Mutations in a minibinder against a Ruminococcus sensory transduction regulator

The target is a sensory transduction regulator from Ruminococcus.

Target sequence: MSDNIKSMHPVIADFCGLLESKNVPYQLNDNDENMIRFRTRLPHHEATPYVIIHMNPANQALTLSLSNVFRFTSLGPKIFQLMNVFNGDAGNFACKMFVDQQGELVVLVSAIVAGEDPRDQVEDYLNVSILALDNYYAQIKEIIDESQKD

Starting binder: MSALDSLLSQWRRENGDPDEAFDAEYDEARERHPGKDPGDLLDSDDPDDRYAKSFIRLEFAALGVDSAEARSIAAEAKRTGRSARDVLAERR

Predicted complex (target, then binder):
């Protein structure tokens, strides 16, 4: 780390202040001071996903993900069908769901956060993504439990 | 090697360390504040209400409604028993 580098993106710095005010531990990425991670909890399930938030240093482009809840060792048609339903669900707003190349189930938001209250918009995207995953948690768990019986 | 890379996979590659210290820090924070789970950023009396408010705020921002106007619309909706969407439509 270098003390002569300008501090993180103003939206990230403001969000870190929110985390500190709520006593939420977080980490900065060693290679990108505009990327942070912390943990959150789903309101209706015993899962505490990793949240990763990134702001592009050149603009107001947000990328936010929830992960570290489910990992698939094999992909069948049921999870693809569920992801298609999730991605088409207007109640999930701008959230999308996919399984990455390591089998990790991810909820992702990519958005431009602009205007008067960009930190509040980041918080709103976090809230929407948490509840979207929470609403689909039981269906995902059923699929992954079935796929892991072997 | 596909476009299906994730921020978590990127984080793990770039930082090189396992997640154990990160997870331990969360567990220690829970122990220091036993009445408040540090992961409960949605810690409100009604999670569904909080989600609905966040969704409405994002929808209004996409329509160019600033925060002062959004607050004014929400106050009128509450006072008159109408939905915030109906109040916006009447003003527009």
């Amino acid at each position: 780390m270098s003390d002569n580098i300008k501090s993180m993106h103003p939206v990230i710095a403001d969000f870190c202040g929110l985390l500190e005010s709520k006593n939420v531990p977080y980490q900065l990425n060693d290679n990108d001071e505009n990327m942070i991670r912390f943990r959150t909890r789903l309101p209706h399930h015993e899962a505490t996903p990793y949240v990763i938030i990134h702001m592009n240093p050149a603009n107001q482009a947000l990328t936010l993900s929830l992960s570290n809840v489910f990992r698939f060792t094999s992909l069948g048609p049921k999870i693809f069908q569920l992801m298609n339903v999730f991605n088409g669900d207007a109640g999930n707003f701008a959230c999308k769901m996919f399984v990455d190349q390591q089998g990790e189930l991810v909820v992702l938001v990519s958005a431009i956060v602009a205007g008067e209250d960009p930190r509040d918009q980041v918080e709103d995207y976090l809230n929407v993504s948490i509840l979207a995953l929470d609403n689909y948690y039981a269906q995902i768990k059923e699929i992954i439990d079935e796929s892991q019986k072997d | 090697m596909s476009a299906l890379d994730s921020l978590l996979s990127q984080w793990r590659r770039e930082n090189g360390d396992p997640d154990e210290a990160f997870d331990a820090e969360y567990d220690e924070a829970r122990e220091r504040h036993p009445g408040k789970d540090p992961g409960d950023l949605l810690d409100s009396d009604d999670p569904d209400d909080r989600y609905a408010k966040s969704f409405i705020r994002l929808e209004f921002a996409a329509l160019g409604v600033d925060s002062a106007e959004a607050r004014s619309i929400a106050a009128e909706a509450k006072r008159t028993g109408r939905s915030a969407r109906d109040v916006l439509a009447e003003r527009r």

All structures and effects on binding here are computed predictions, untested by experiment.

1. In the starting binder, L4 contacts target D100 and Q101, D48 grazes target H44, F55 rests on target F93, and R71 has no steady partner. How does L4F/D48E/F55R/R71Q change affinity? Predicted affinity rises, making this design the baseline for further mutation. R55 keeps the F93 contact and hydrogen-bonds to the target backbone at A90 and G91, which may help, though no mutation is tested alone.

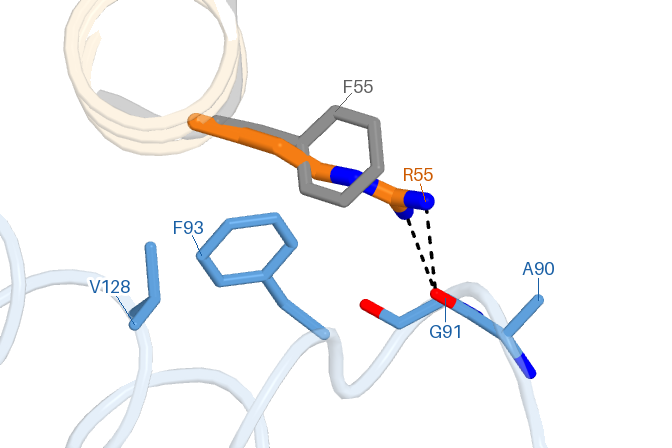
F55R beside target A90, G91 and F93, with the old side chain gray, the new one orange and target residues blue. In every panel, a dashed line is a polar contact in that particular model; the text counts only contacts that most of the models share.

2. Binder K53, in helix 3, makes no lasting target contact. Does K53I strengthen or weaken the complex? It is predicted to strengthen it, and joins the baseline. I53 also lacks a partner, so direct contacts do not explain the gain, although binder F4 now reaches target V106 and L108.

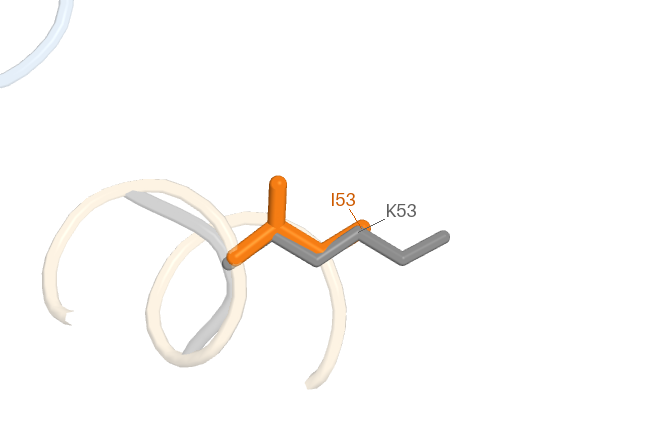
K53I, with no target residue near enough to draw.

3. Binder A3 grazes target Q101, F4 lies against target F98, V106 and L108, R50 pairs with target D124, and L58 nestles against target F93 and Y125. Is A3Y/F4R/R50K/L58N a gain-of-affinity combination? No, it greatly reduces predicted affinity. Y3 bonds through its backbone to Q101, but K50 loses the salt bridge, R4 keeps only L108, and N58 only F93. Polar groups probably suit these hydrophobic patches poorly.

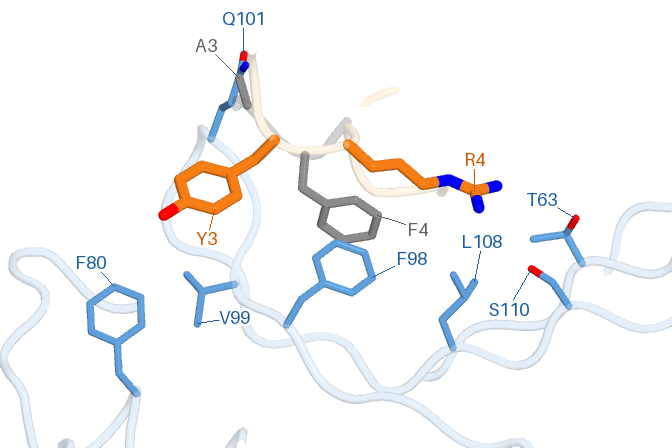
F4R and A3Y near target F98, Q101 and L108.

4. The backbone of binder loop residue G39 hydrogen-bonds to target T40 and R41. Does G39S improve binding? No; predicted binding is about the same, and the baseline stands. S39 bonds to T40, while contacts gained and lost elsewhere may cancel out.

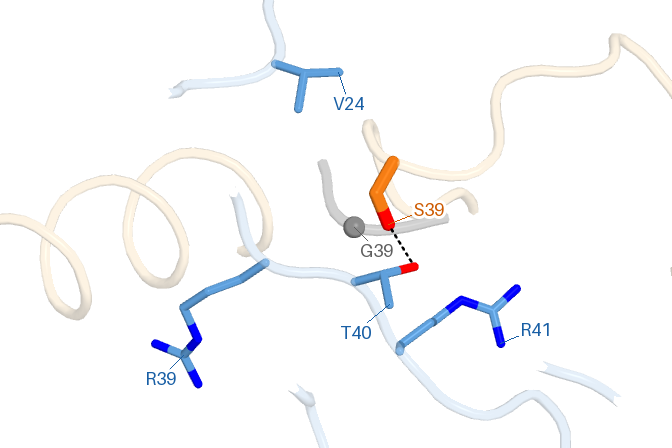
G39S near target R39, T40 and R41.

5. Binder L8, in helix 1, contacts target Y50, I52, S67 and E104, while G39 bonds to target T40 and R41. What does L8A/G39A do to affinity? Predicted affinity rises, and both mutations enter the baseline. A8 only skims the target, A39 settles against target F38 and T40, and binder R12 pairs with target E104. Either the added loop packing or the smaller helix residue could be responsible.

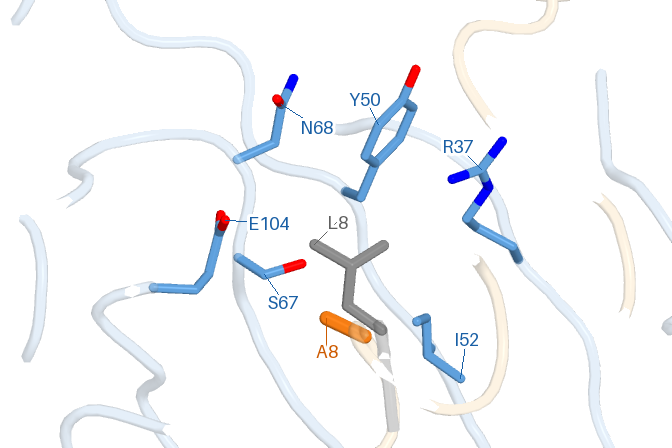
L8A near target Y50, I52, S67 and E104.

6. Binder D5 grazes target Q101, W11 spans a target patch including M35, R37 and I52, Y26 lies on target R39 and T48, and D37 bonds to target T40 and R41. Does D5V/W11L/Y26N/D37Q strengthen or weaken the complex? It weakens the modelled complex greatly. The pose shifts, and although V5 meets Q101, L11 keeps only M35, N26 only R39, and Q37 only R41. Losing broad aromatic surfaces probably contributes.

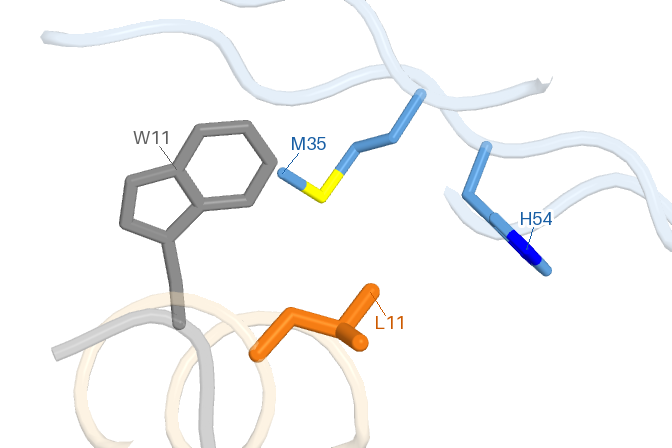
W11L near target M35 and H54, with the old binder laid onto the new pose.

7. Binder S2 has no steady partner, and E14, in helix 1, hydrogen-bonds to target N29. Is S2A/E14F a gain-of-affinity pair? No, it reduces predicted affinity. A2 stays unengaged, while F14 trades the hydrogen bond for contact with target N31, plausibly a poor exchange on a polar loop.

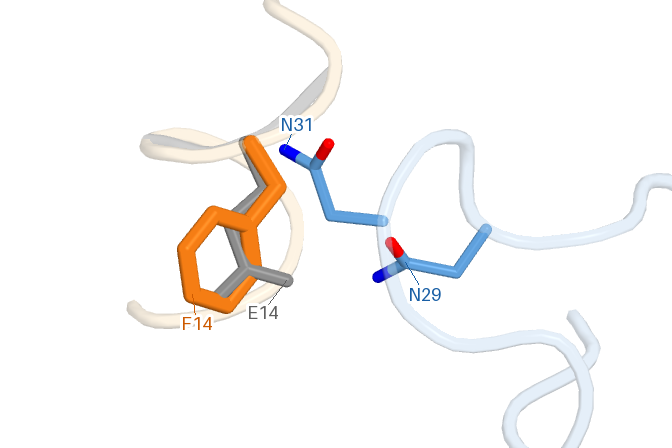
E14F beside target N29 and N31.

8. Binder L58, in helix 3, sits among target F93, Q121, D124, Y125 and V128. Does L58F improve binding? No, a large regression is predicted. F58 keeps all these neighbours except Q121, but binder R57 loses target D120. The bulkier ring may disturb how the helix sits.

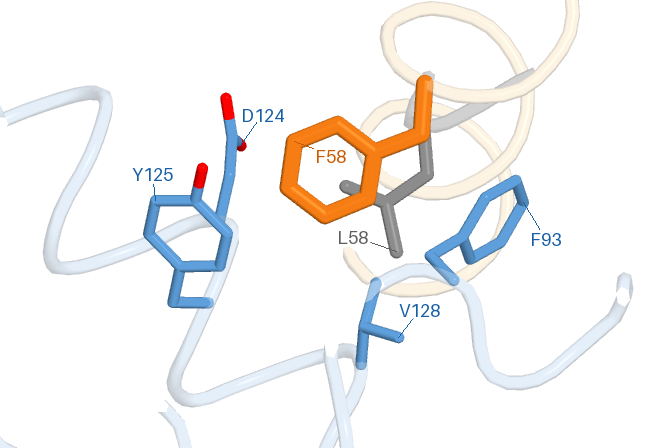
L58F among target F93, D124, Y125 and V128, with the old binder laid onto the new pose.

9. Binder R57, in helix 3, forms salt bridges with target E123 and D124 and bonds to the target backbone at D120. How does R57Y change affinity? Predicted affinity falls steeply. Y57 leans on target Q121 and D124, but a neutral ring probably cannot replace a positive charge on this acidic surface.

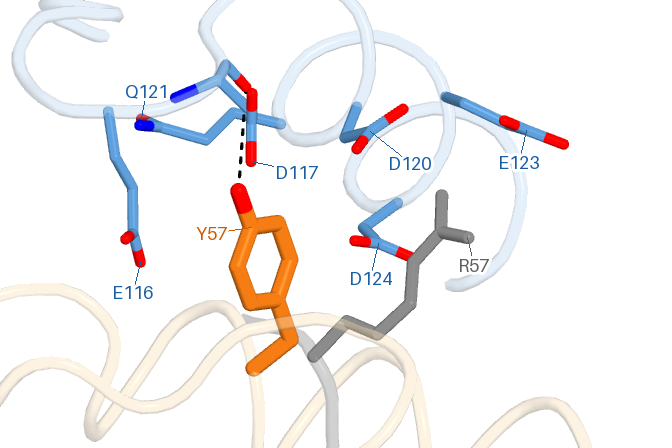
R57Y near target D120, Q121, E123 and D124.

10. Binder D23, in helix 2, pairs with target R39 and bonds to target Y50, while R57 engages target E123 and D124. Does D23N/R57Y strengthen or weaken the complex? It is predicted to weaken it severely. N23 hydrogen-bonds to both old partners and Y57 touches D124, but neither forms a salt bridge. R57Y alone is similarly costly, leaving the effect of D23N unclear.

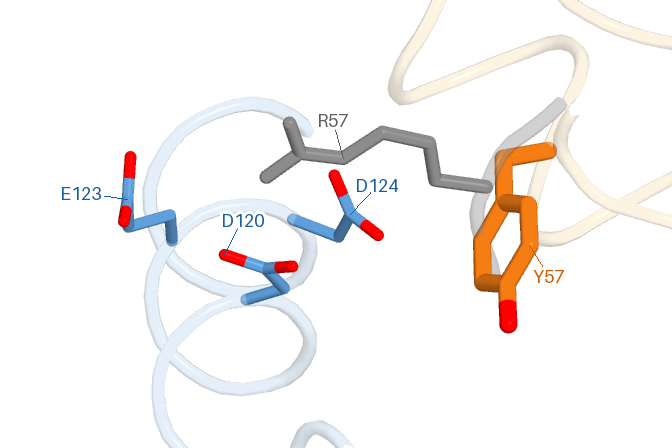
R57Y beside target D120, E123 and D124.

11. Binder F4 rests on target F98 and D100, and R12 pairs with target E104 near target R71. Is F4Y/R12S a gain-of-affinity pair? No, predicted affinity drops. Y4 keeps its contacts and adds target V106, whereas S12 has no steady partner, suggesting that the lost salt bridge is the likelier cause.

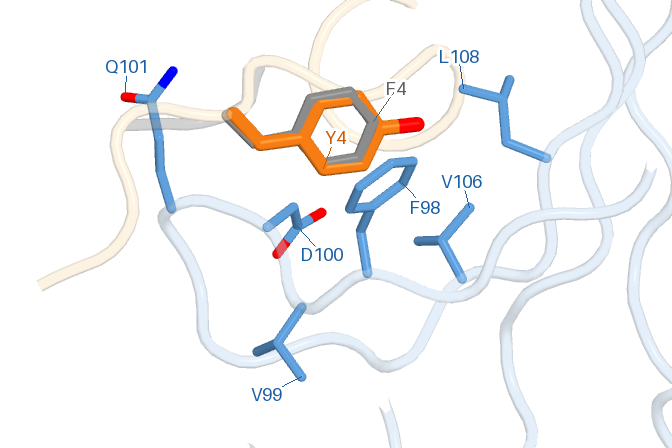
F4Y near target F98, D100, Q101 and V106.

12. Binder Y26 contacts target R39, T40 and T48, and S54 hydrogen-bonds to target D124 and N127. Does Y26W/S54L improve binding? No, predicted binding is far worse. W26 spreads onto target P25 and R41, and L54 reaches target V128 but forfeits the hydrogen bonds. Unsatisfied polar groups or crowding may outweigh the extra packing.

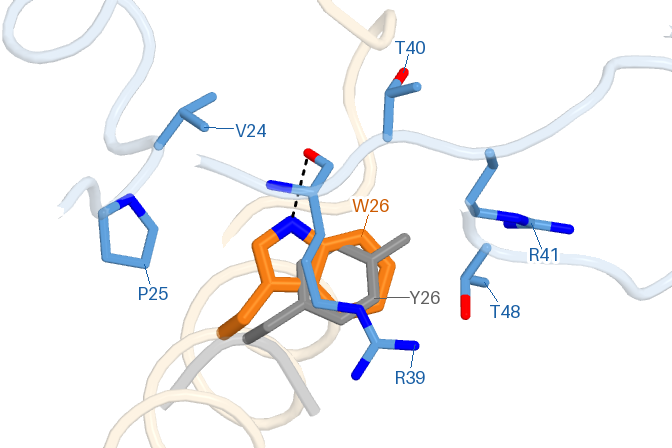
Y26W near target P25, R39, T40, R41 and T48.

13. Binder A8 skims target I52, S65 and S67, while S9, R12 and R50 bond to target Q102, E104 and N127, respectively. What happens to affinity with A8Y/S9E/R12D/R50L? Predicted affinity falls. In a shifted pose, Y8 meets target Y50, L50 touches N127 without bonding, and D12 loses E104. E9 pairs with target R71 but approaches target D100 and E104, so repulsion may contribute.

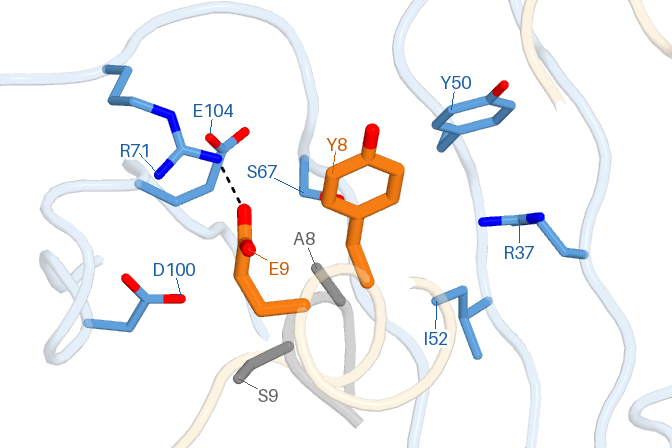
A8Y and S9E near target Y50, S67, R71, D100 and E104.

14. Binder S67, in helix 4, hydrogen-bonds to target D117 and D120. Does S67Y strengthen or weaken the complex? It weakens the modelled complex sharply. Y67 bonds to target D124 but leaves D117, and binder R57 loses its bond to D120. A small hydroxyl side chain seems to fit here better.

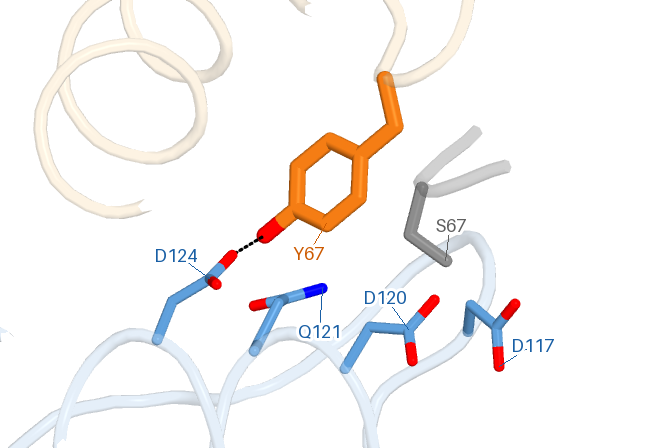
S67Y near target D117, D120 and D124.

15. Binder D5 grazes target Q101, S9 and Y26 bond to target Q102 and T40, respectively, and L41 tucks against target F15, L18 and L19. Is D5T/S9E/Y26F/L41D a gain-of-affinity combination? No, it cuts predicted affinity heavily. T5 changes little, E9 approaches acidic target D100, F26 loses the T40 bond, and D41 touches only target K22. Vacating the hydrophobic patch is a likely contributor.

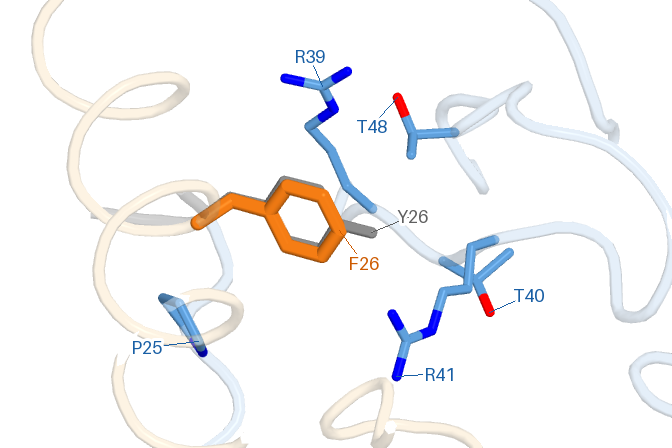
Y26F near target R39, T40 and T48.

16. Binder S2, near the N terminus, has no lasting target contact. Does S2H improve binding? No; predicted binding is essentially unchanged, and the baseline stays. H2 is equally unengaged, which probably explains the result.

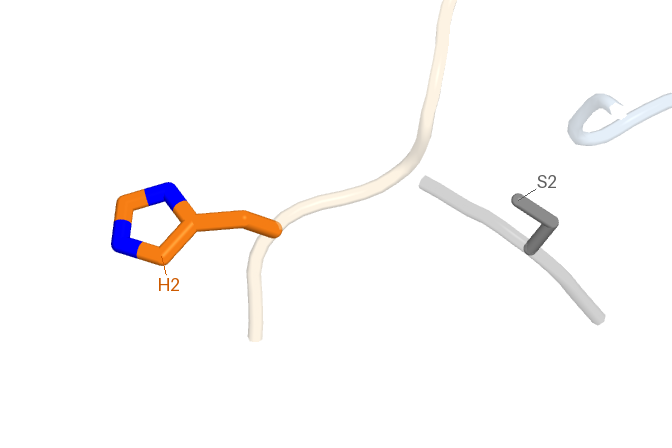
S2H, with the old binder laid onto the new pose and no target residue near enough to draw.

17. Binder L58 occupies the site lined by target F93, Y125 and V128. How does L58P change affinity? Predicted affinity plunges. The variant cannot be placed reliably on the target, so its contacts are unknown. Proline lacks a backbone amide hydrogen and may disrupt helix 3, besides removing leucine's packing.

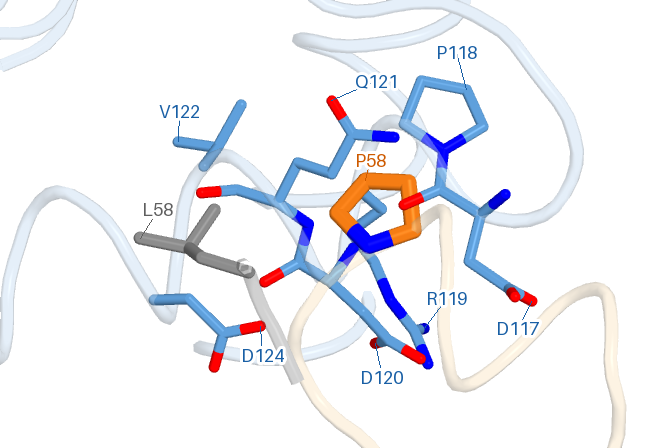
L58P laid onto the earlier design's pose, near target D120, Q121 and D124.

18. Binder D5 grazes target Q101, F22 covers a target patch including P25, F38 and R39, and Y26 and R50 bond to target T40 and N127, respectively. Does D5T/F22D/Y26F/R50A strengthen or weaken the complex? It is predicted to weaken it. T5 and A50 lack steady partners, and F26 loses its hydrogen bond. D22 bonds to target Q27 and pairs with target R37, perhaps too little to repay the lost packing and bonds.

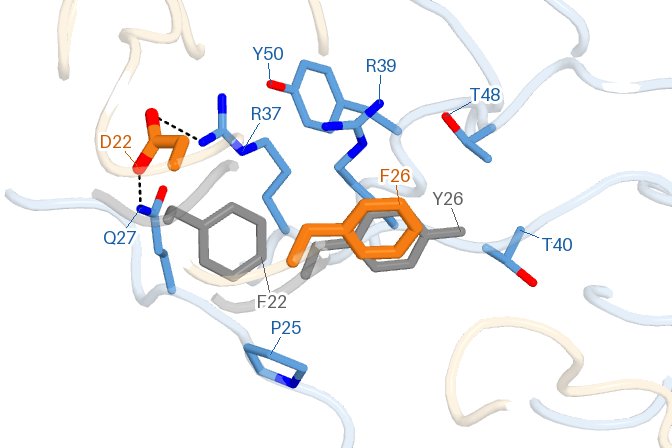
F22D and Y26F near target P25, Q27, R37, R39 and T48.

The best overall is design 5, which carries L4F/L8A/G39A/D48E/K53I/F55R/R71Q. It is predicted to bind far better than the starting binder, with a confidently modelled interface.

Final binder: MSAFDSLASQWRRENGDPDEAFDAEYDEARERHPGKDPADLLDSDDPEDRYAISRIRLEFAALGVDSAEAQSIAAEAKRTGRSARDVLAERR

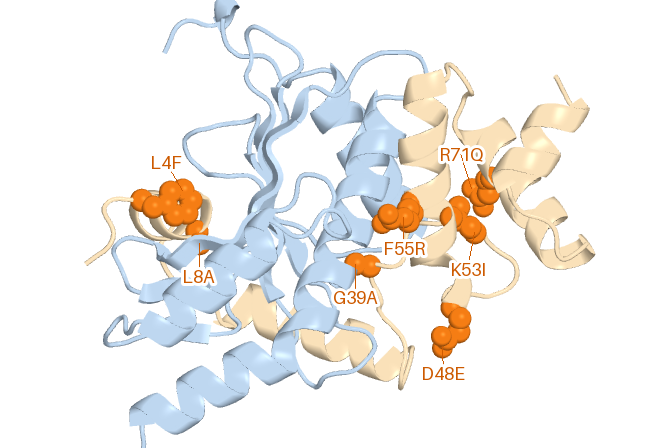
The final complex, with the target pale blue, the binder pale orange and the mutated side chains as orange spheres.

The predictions favor a binder that meets the target's acidic helix with positively charged R57 and small, polar S67, and fills the site beside target F93 with L58. Single mutations support these three choices. Evidence from combined mutations is less certain, but favors binder aromatics at 4, 11, 22 and 26, hydrophobic L41, positive R12 and R55, hydrogen-bonding E14, D37, R50 and S54, and alanines at 8 and 39. Binder I53 is favored despite lacking a steady target contact.

The models disfavor phenylalanine or proline at binder position 58 and tyrosine at 57 or 67. More tentatively, they disfavor charged side chains on the target's hydrophobic patches and added acids near target D100 and E104.